# Mutations in a minibinder against a death domain-containing protein from Amphimedon queenslandica

Target sequence: DVELNPGPMIDDRPDISLLIQWLEPLVDWKPFGLCLVGMEEHDILKIEQEQAKIEDRKLALYSKWLSVNPKATWRDIIDVLTRLNQNKLAQDIKDHIYSDAASTMSSLSPKTSCSD

Starting minibinder: NNESPEEREERKARWRRLKRLVYRDLALINKLRYLRAQGLTGSAEFKAAYRLFRRVSAEIARLQNQ

Here is the predicted structure of the unmutated complex.
Amino acid sequence: DVELNPGPMIDDRPDISLLIQWLEPLVDWKPFGLCLVGMEEHDILKIEQEQAKIEDRKLALYSKWLSVNPKATWRDIIDVLTRLNQNKLAQDIKDHIYSDAASTMSSLSPKTSCSD
Amino acid sequence: NNESPEEREERKARWRRLKRLVYRDLALINKLRYLRAQGLTGSAEFKAAYRLFRRVSAEIARLQNQ
């Protein structure tokens, strides 16, 4: 009961599109990537060699991480950012998660008619 | 480096498809959020965008599971 409603979202698997959107301010992608469970130094070097733009490098990083780590969560992202002293970005991600709890991807669905 | 030229082109094509799908997904998410903010979640435009969003998201997931 540490958090009465921590939200399933913090322990949910990150949507790659939201990773791109919410981690847009991340600049030091290599130290970040090396802290993600399942990522190895050779993965980072290959991404850096194959992609020139930081946006593409980040996308490749998230895609690889999600593919090798079926238990990936937003908590993992926040913990790595905190470890790297990216505390403002870590807090921004937390704020997105909590402010978006009722407007998750599932909450974007059309209302189901219950009048039948 | 044992990748054939054909295999390299296939890998590049898969990567380009993933990028295209992610950008479409982002655009659809923004459109759905906008329409919701306008109170239009029951509209035909919202429902169509939502159906496409689900299809694009499912294809992204399929590509990531290969």
């Amino acid at each position: 009961d540490v958090e009465l409603n921590p939200g399933p979202m913090i322990d949910d698997r990150p949507d790659i599109s939201l990773l791109i959107q919410w981690l847009e301010p991340l600049v030091d992608w290599k130290p970040f990537g090396l802290c993600l469970v399942g990522m190895e130094e050779h993965d980072i070097l290959k991404i850096e060699q194959e992609q020139a733009k930081i946006e593409d490098r980040k996308l490749a990083l998230y895609s690889k991480w999600l593919s090798v780590n079926p238990k990936a969560t937003w908590r993992d992202i926040i913990d790595v950012l905190t470890r790297l002293n990216q505390n403002k970005l870590a807090q921004d991600i937390k704020d997105h998660i909590y402010s978006d709890a009722a407007s998750t991807m599932s909450s974007l669905s059309p209302k189901t008619s219950c009048s039948d | 480096n044992n990748e054939s030229p054909e295999e390299r082109e296939e890998r590049k094509a898969r990567w380009r498809r993933l990028k295209r799908l992610v950008y479409r997904d982002l655009a659809l998410i923004n459109k759905l959020r906008y329409l919701r903010a306008q109170g239009l979640t029951g509209s035909a435009e919202f429902k169509a965008a939502y159906r496409l969003f689900r299809r694009v998201s499912a294809e992204i997931a399929r590509l990531q599971n290969q």

All structures and effects on binding described here were computed rather than measured.

## W to M at position 15

In the starting design, W15 on the binder's first helix hydrogen-bonded to target Q51 and packed against Q51, D56, L59 and A60. With methionine there, predicted affinity increased greatly, and this variant became the current lead. M15 kept only the L59 and A60 contacts, while binder K19, V22 and L26 gained packing against target D56, S17 and Q21, respectively. Removing the bulky indole may have let the helix settle more closely.

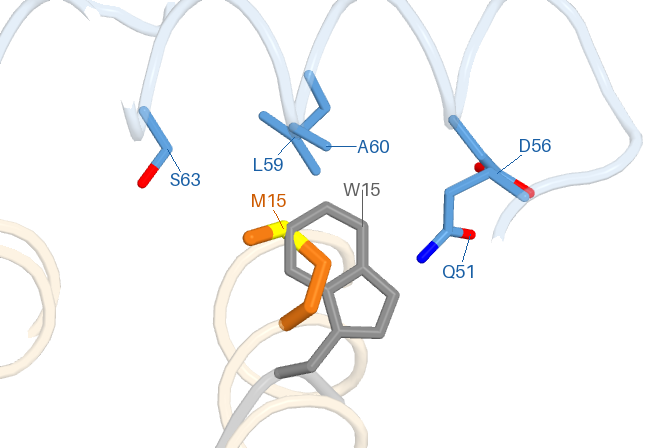
W to M at position 15 near target Q51, D56, L59 and A60, with the old side chain gray, the new one orange and target residues blue. The close-ups each come from a single predicted structure, whose polar contacts are dashed; the description keeps to bonds found in a majority of the models.

## D to E at position 25, N to Y at position 30, F to L at position 46

Binder D25 hydrogen-bonded to and packed against target S17, close to the like-charged target D15. Binder N30 hydrogen-bonded to target Q21, and F46, on the second helix, touched target L108. The modelled interface deteriorated sharply with the three mutations. E25 retained only the hydrogen bond, Y30 grazed Q21, and L46 met target P110 instead. Lost packing and the missing Q21 bond probably outweighed a new hydrogen bond from binder Y23 to target D56.

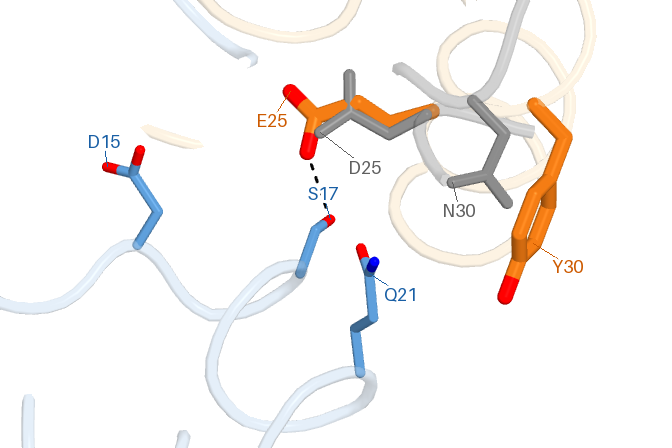
D to E at position 25 and N to Y at position 30, with target D15, S17 and Q21.

## M to F at position 15, Q to M at position 64

Binder M15 rested against target L59 and A60, and Q64, near the end of the second helix, against target I16. The pair of mutations was predicted to boost binding and was carried forward. F15 added target Q51 and D56, while M64 added target L66. Phenylalanine may have offered tryptophan's reach with less bulk, and methionine a better match to a hydrophobic patch, but their contributions were not separated.

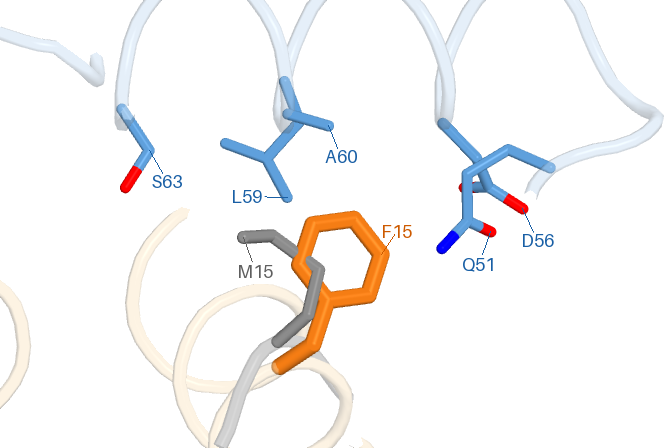
M to F at position 15, with target Q51, D56, L59 and A60.

## F to D at position 15, K to Y at position 19, R to Y at position 36

Binder F15 covered the patch around target L59, K19 formed a salt bridge with target D56, and R36 hydrogen-bonded to target S107 and the S103 backbone. Replacing all three was computed to be highly unfavorable. The variant could not be placed reliably on the target, plausibly because it lost hydrophobic and polar anchors together.

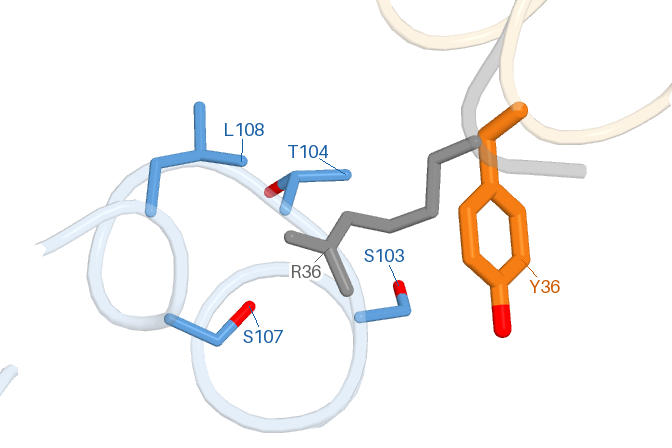
R to Y at position 36, overlaid on the current lead's pose near target S103 and S107.

## N to L at position 30, L to A at position 52, M to Q at position 64

Binder N30 hydrogen-bonded to target Q21, L52 had no stable target contact, and M64 lay against target I16 and L66. The modelled interaction got weaker in this variant. L30 made no lasting contact, and Q64 turned to hydrogen-bond with target S63. Losing either the Q21 bond or the hydrophobic packing could have been responsible.

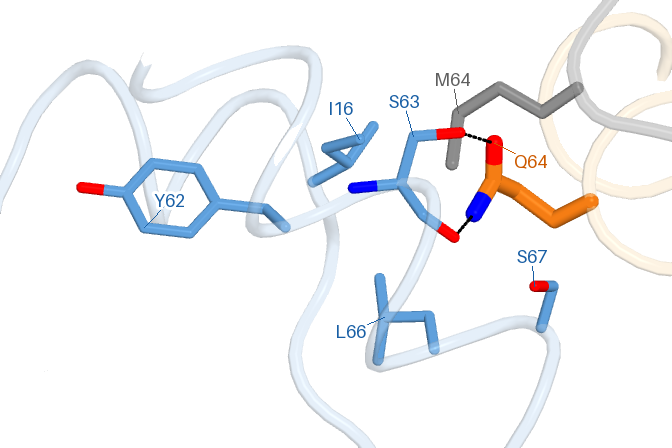
M to Q at position 64, with target I16, S63 and L66.

## F to I at position 15, R to H at position 33, F to L at position 53

In the current lead, F15 touched target Q51, D56, L59 and A60, R33 hydrogen-bonded to target Q21 and formed a salt bridge with D100, and F53 touched target M105. Predicted affinity decreased after these mutations. I15 reached only A60, H33 made just a hydrogen bond to D100, and L53 lost contact. The shorter side chains seemingly covered the site less well.

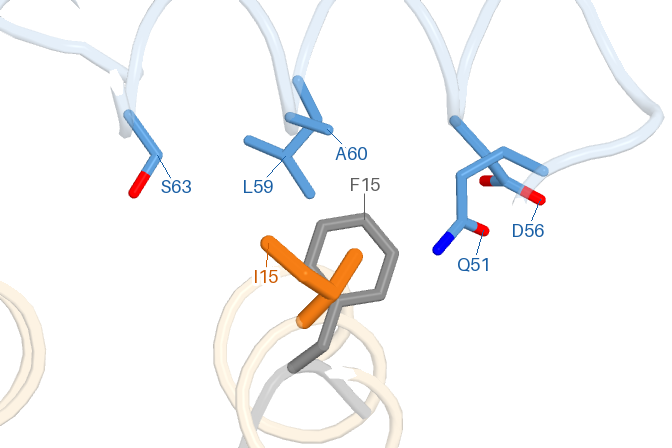
F to I at position 15, with target Q51, D56, L59 and A60.

## V to I at position 22, R to K at position 33

Binder V22 sat against target S17 and L59, while R33 linked target Q21 and D100. This variant was predicted to diminish binding greatly. I22 added target I16, and K33 kept the salt bridge but lost Q21. Lysine probably could not serve both partners as arginine's broad guanidinium group did, although crowding by I22 may also have contributed.

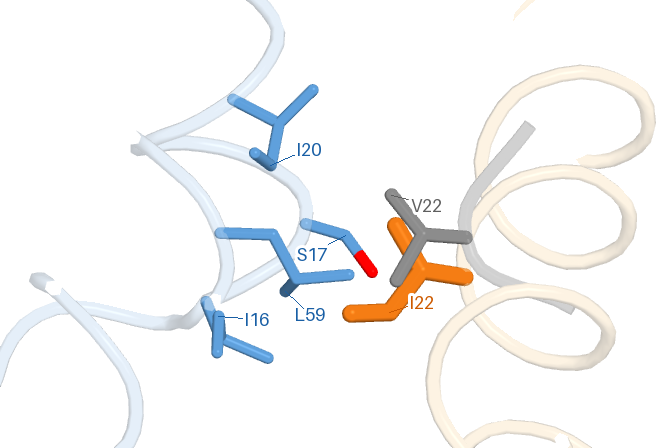
V to I at position 22, with target I16, S17 and L59.

## R to H at position 36

Binder R36, late in the first helix, hydrogen-bonded to the target's S103 backbone and to S107. With histidine, the modelled interface deteriorated. H36 only brushed those residues, suggesting that the bonds depended on arginine's reach.

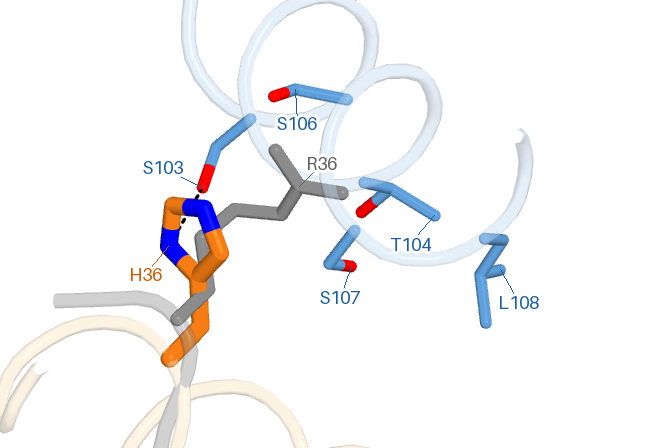
R to H at position 36, with target S103 and S107.

## L to M at position 32

Binder L32 packed against target M105. Methionine left predicted affinity essentially unchanged and was not adopted. M32 contacted target L108 instead, apparently trading one hydrophobic contact for a comparable one.

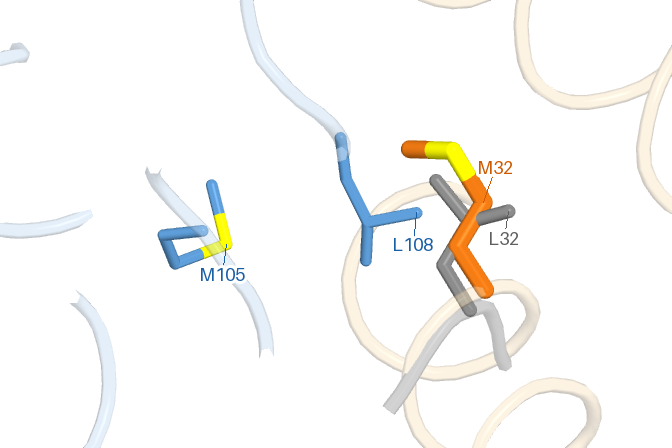
L to M at position 32, with target M105 and L108.

## R to P at position 33, F to N at position 53

Binder R33 engaged target Q21 and D100, and F53 leaned on target M105. The double mutation was computed to be unfavorable. Neither new residue held a target contact, the binder shifted, and its F46 left target L108. Besides removing arginine's polar bonds, proline may have distorted the first helix.

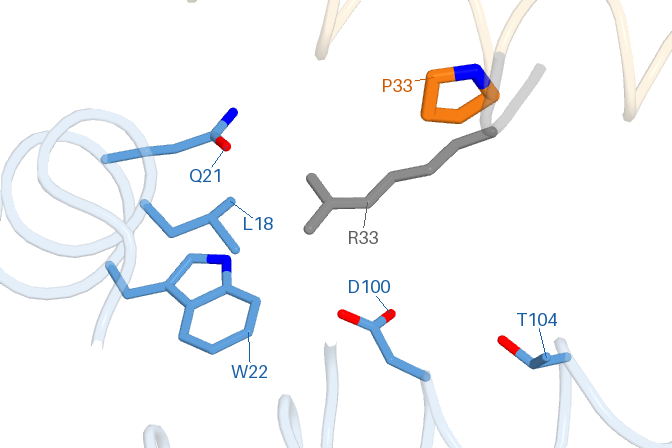
R to P at position 33, with target Q21 and D100.

## Y to S at position 23, L to Y at position 26, M to Q at position 64

Binder Y23 touched target I20, L26 nestled among target S17, I20 and Q21, and M64 met target I16 and L66. The modelled interaction got much weaker with these mutations. S23 lost contact, Y26 lost S17, and Q64 moved to target S63. Binder N30 also lost its hydrogen bond and R33 its salt bridge, so the larger Y26 may have pushed the helix away.

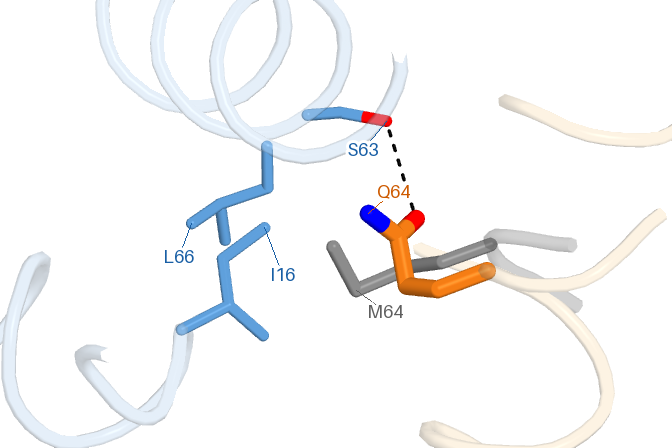
M to Q at position 64, with target I16, S63 and L66.

## R to E at position 11

Binder R11 formed a salt bridge with target E50 but lay near the positive target K46. Reversing the charge was computed to be roughly neutral, and the current lead was retained. E11 paired with K46 and lay near E50, so the balance of attraction and repulsion was probably preserved.

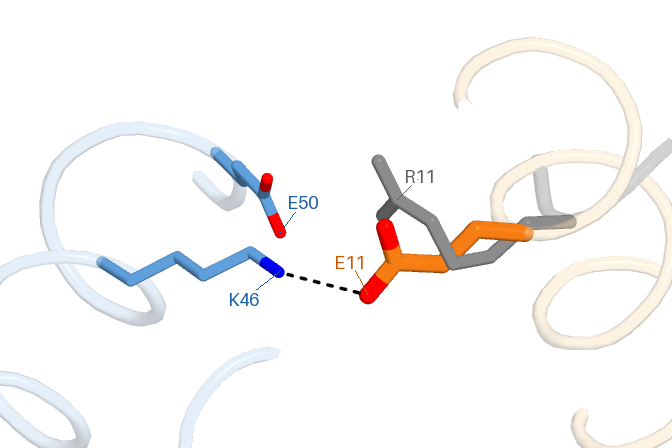
R to E at position 11, with target K46 and E50.

## K to E at position 19, L to K at position 32, R to K at position 33

Binder K19 paired with target D56, L32 touched target M105, and R33 bonded to target Q21 and D100. Predicted affinity decreased for this variant. E19 placed a negative charge beside D56, and neither new lysine made a stable contact. Repulsion and lost contacts may both have mattered.

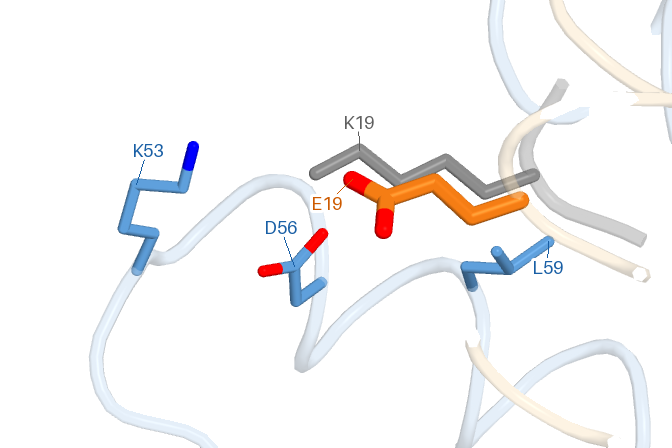
K to E at position 19, with target K53, D56 and L59.

## F to M at position 53

Binder F53 rested on target M105. The modelled interaction was about as strong with methionine, which was not kept. M53 had no persistent target contact, implying that the phenyl ring's packing contributed little.

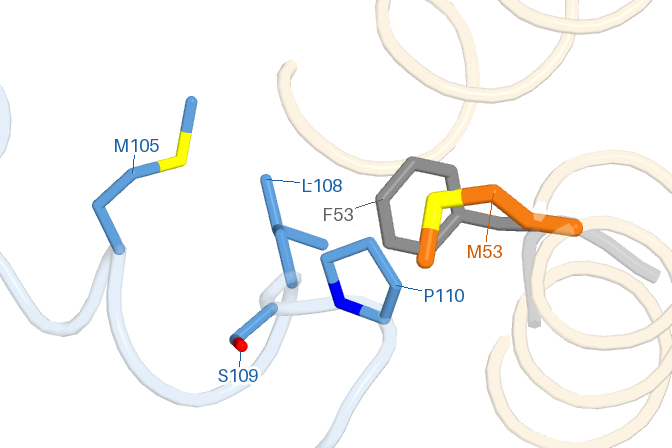
F to M at position 53, with target M105 and L108.

## I to V at position 29, R to E at position 33

Binder I29 lightly contacted target D15, S17, L18 and M105, while R33 held target Q21 and D100. The modelled interface deteriorated markedly with both replaced. V29 packed against M105, but E33 merely skimmed target A101 and T104, and binder V22, D25 and L26 each lost some packing. An acid near D100 was probably repelled, loosening the helix.

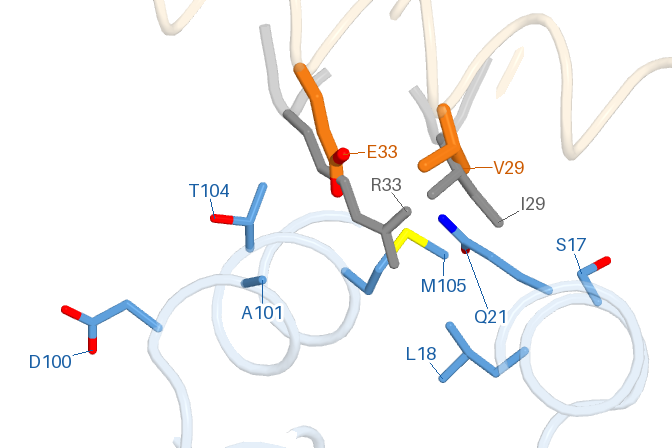
R to E at position 33 and I to V at position 29, with target Q21, D100 and M105.

## D to Q at position 25

Binder D25 hydrogen-bonded to target S17 beside the negatively charged target D15. Glutamine was predicted to diminish binding. Q25 kept the S17 contacts and removed the like-charge pairing, so the local contacts did not explain the result. Binder L26 did lose target I20, hinting at disturbed packing nearby.

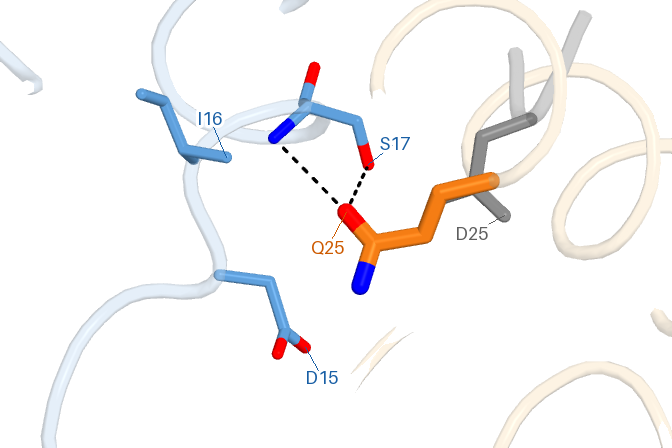
D to Q at position 25, with target D15 and S17.

## K to E at position 19

Binder K19 formed a salt bridge with target D56 and packed against D56 and L59. On its own, the mutation to glutamate was computed to be unfavorable. E19 still touched L59 but faced D56 with a like charge, which pointed to a preference for a positive side chain here.

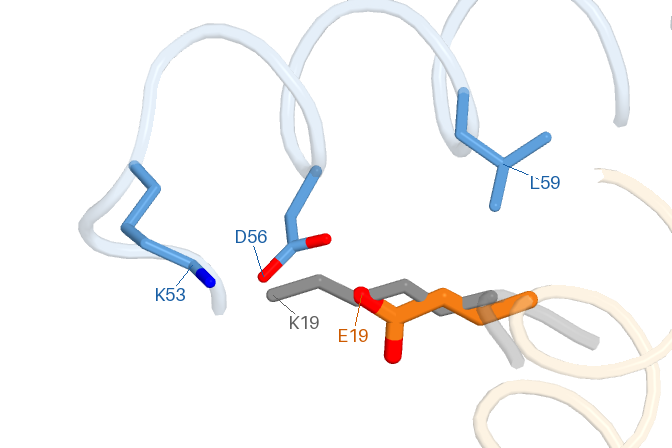
K to E at position 19, with target D56 and L59.

## R to K at position 8, K to L at position 12, F to H at position 53

Binder R8 and K12, early in the first helix, had no stable target contacts, whereas F53 touched target M105. The modelled interface improved, and this variant became the current lead. K8 grazed target E50, L12 grazed target E50 and Q51, and H53 stayed against M105. These small contact changes did not clearly explain the gain or single out one mutation.

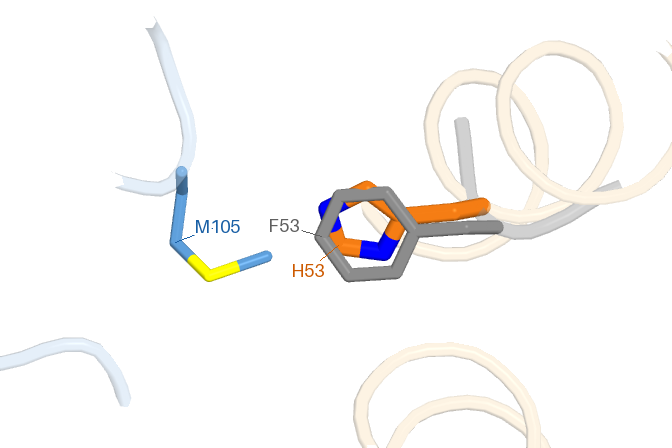
F to H at position 53, with target M105.

## K to R at position 8, L to K at position 12, R to K at position 33

Binder K8 and L12 lay at the fringe near target E50, and R33 bridged target Q21 and D100. The modelled interaction got weaker in this variant. The restored R8 and K12 made no lasting contacts, and K33 lost D100 and scarcely reached Q21. Losing arginine's bonds was the likeliest cause, though the two reversions may have contributed.

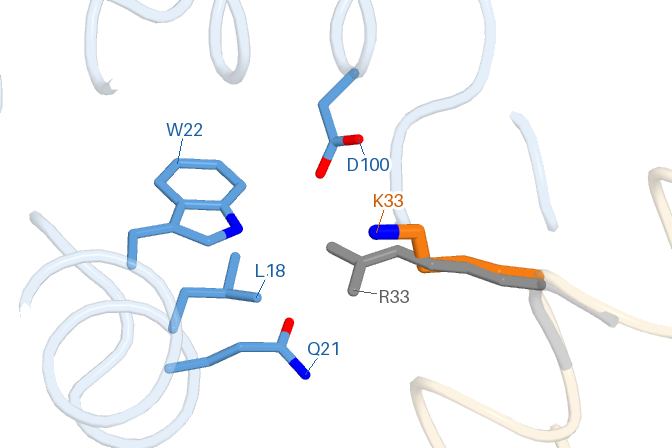
R to K at position 33, with target Q21 and D100.

## Final design and target preferences

The best design carried R to K at position 8, K to L at position 12, W to F at position 15, F to H at position 53 and Q to M at position 64. Its interface was modelled with confidence, and its predicted affinity was far above that of the starting design.

Final sequence: NNESPEEKEERLARFRRLKRLVYRDLALINKLRYLRAQGLTGSAEFKAAYRLHRRVSAEIARLMNQ

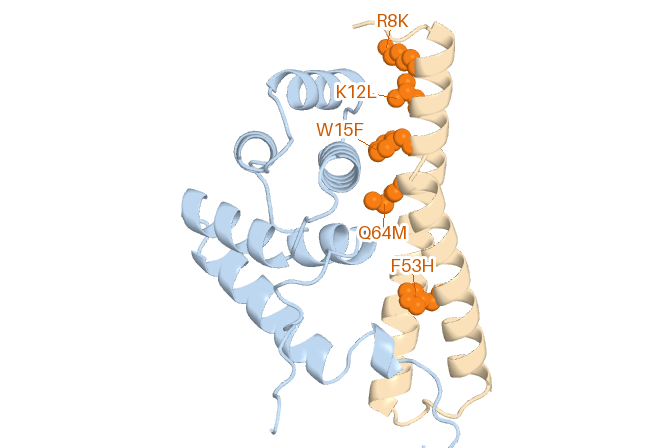
The final complex, with the target pale blue, the binder pale orange and side chains that differ from the start as orange spheres.

The predictions favored an interface carried mainly by the binder's first helix. Its hydrophobic contacts came from a phenyl ring at position 15, over target L59 and A60, and from the aliphatic V22 and L26 near target S17. Its polar contacts came from a positive K19 facing target D56, D25 bonding to target S17, N30 bonding to target Q21, R33 spanning target Q21 and D100, and a long R36 reaching target S103. Every variant lacking R33 fared worse, although each also carried other mutations.

On the second helix, the favored designs had a hydrophobic M64 against target I16 and L66, with aromatic F46 and Y50 near target L108 and P110. Binder positions 11, 32 and 53 tolerated some substitutions. The predictions argued against tryptophan at position 15, glutamate at 19, glutamine at 25 and histidine at 36. On evidence from combined mutations only, they also disfavored larger side chains at 22 and 26 and the replacement of N30 or R33.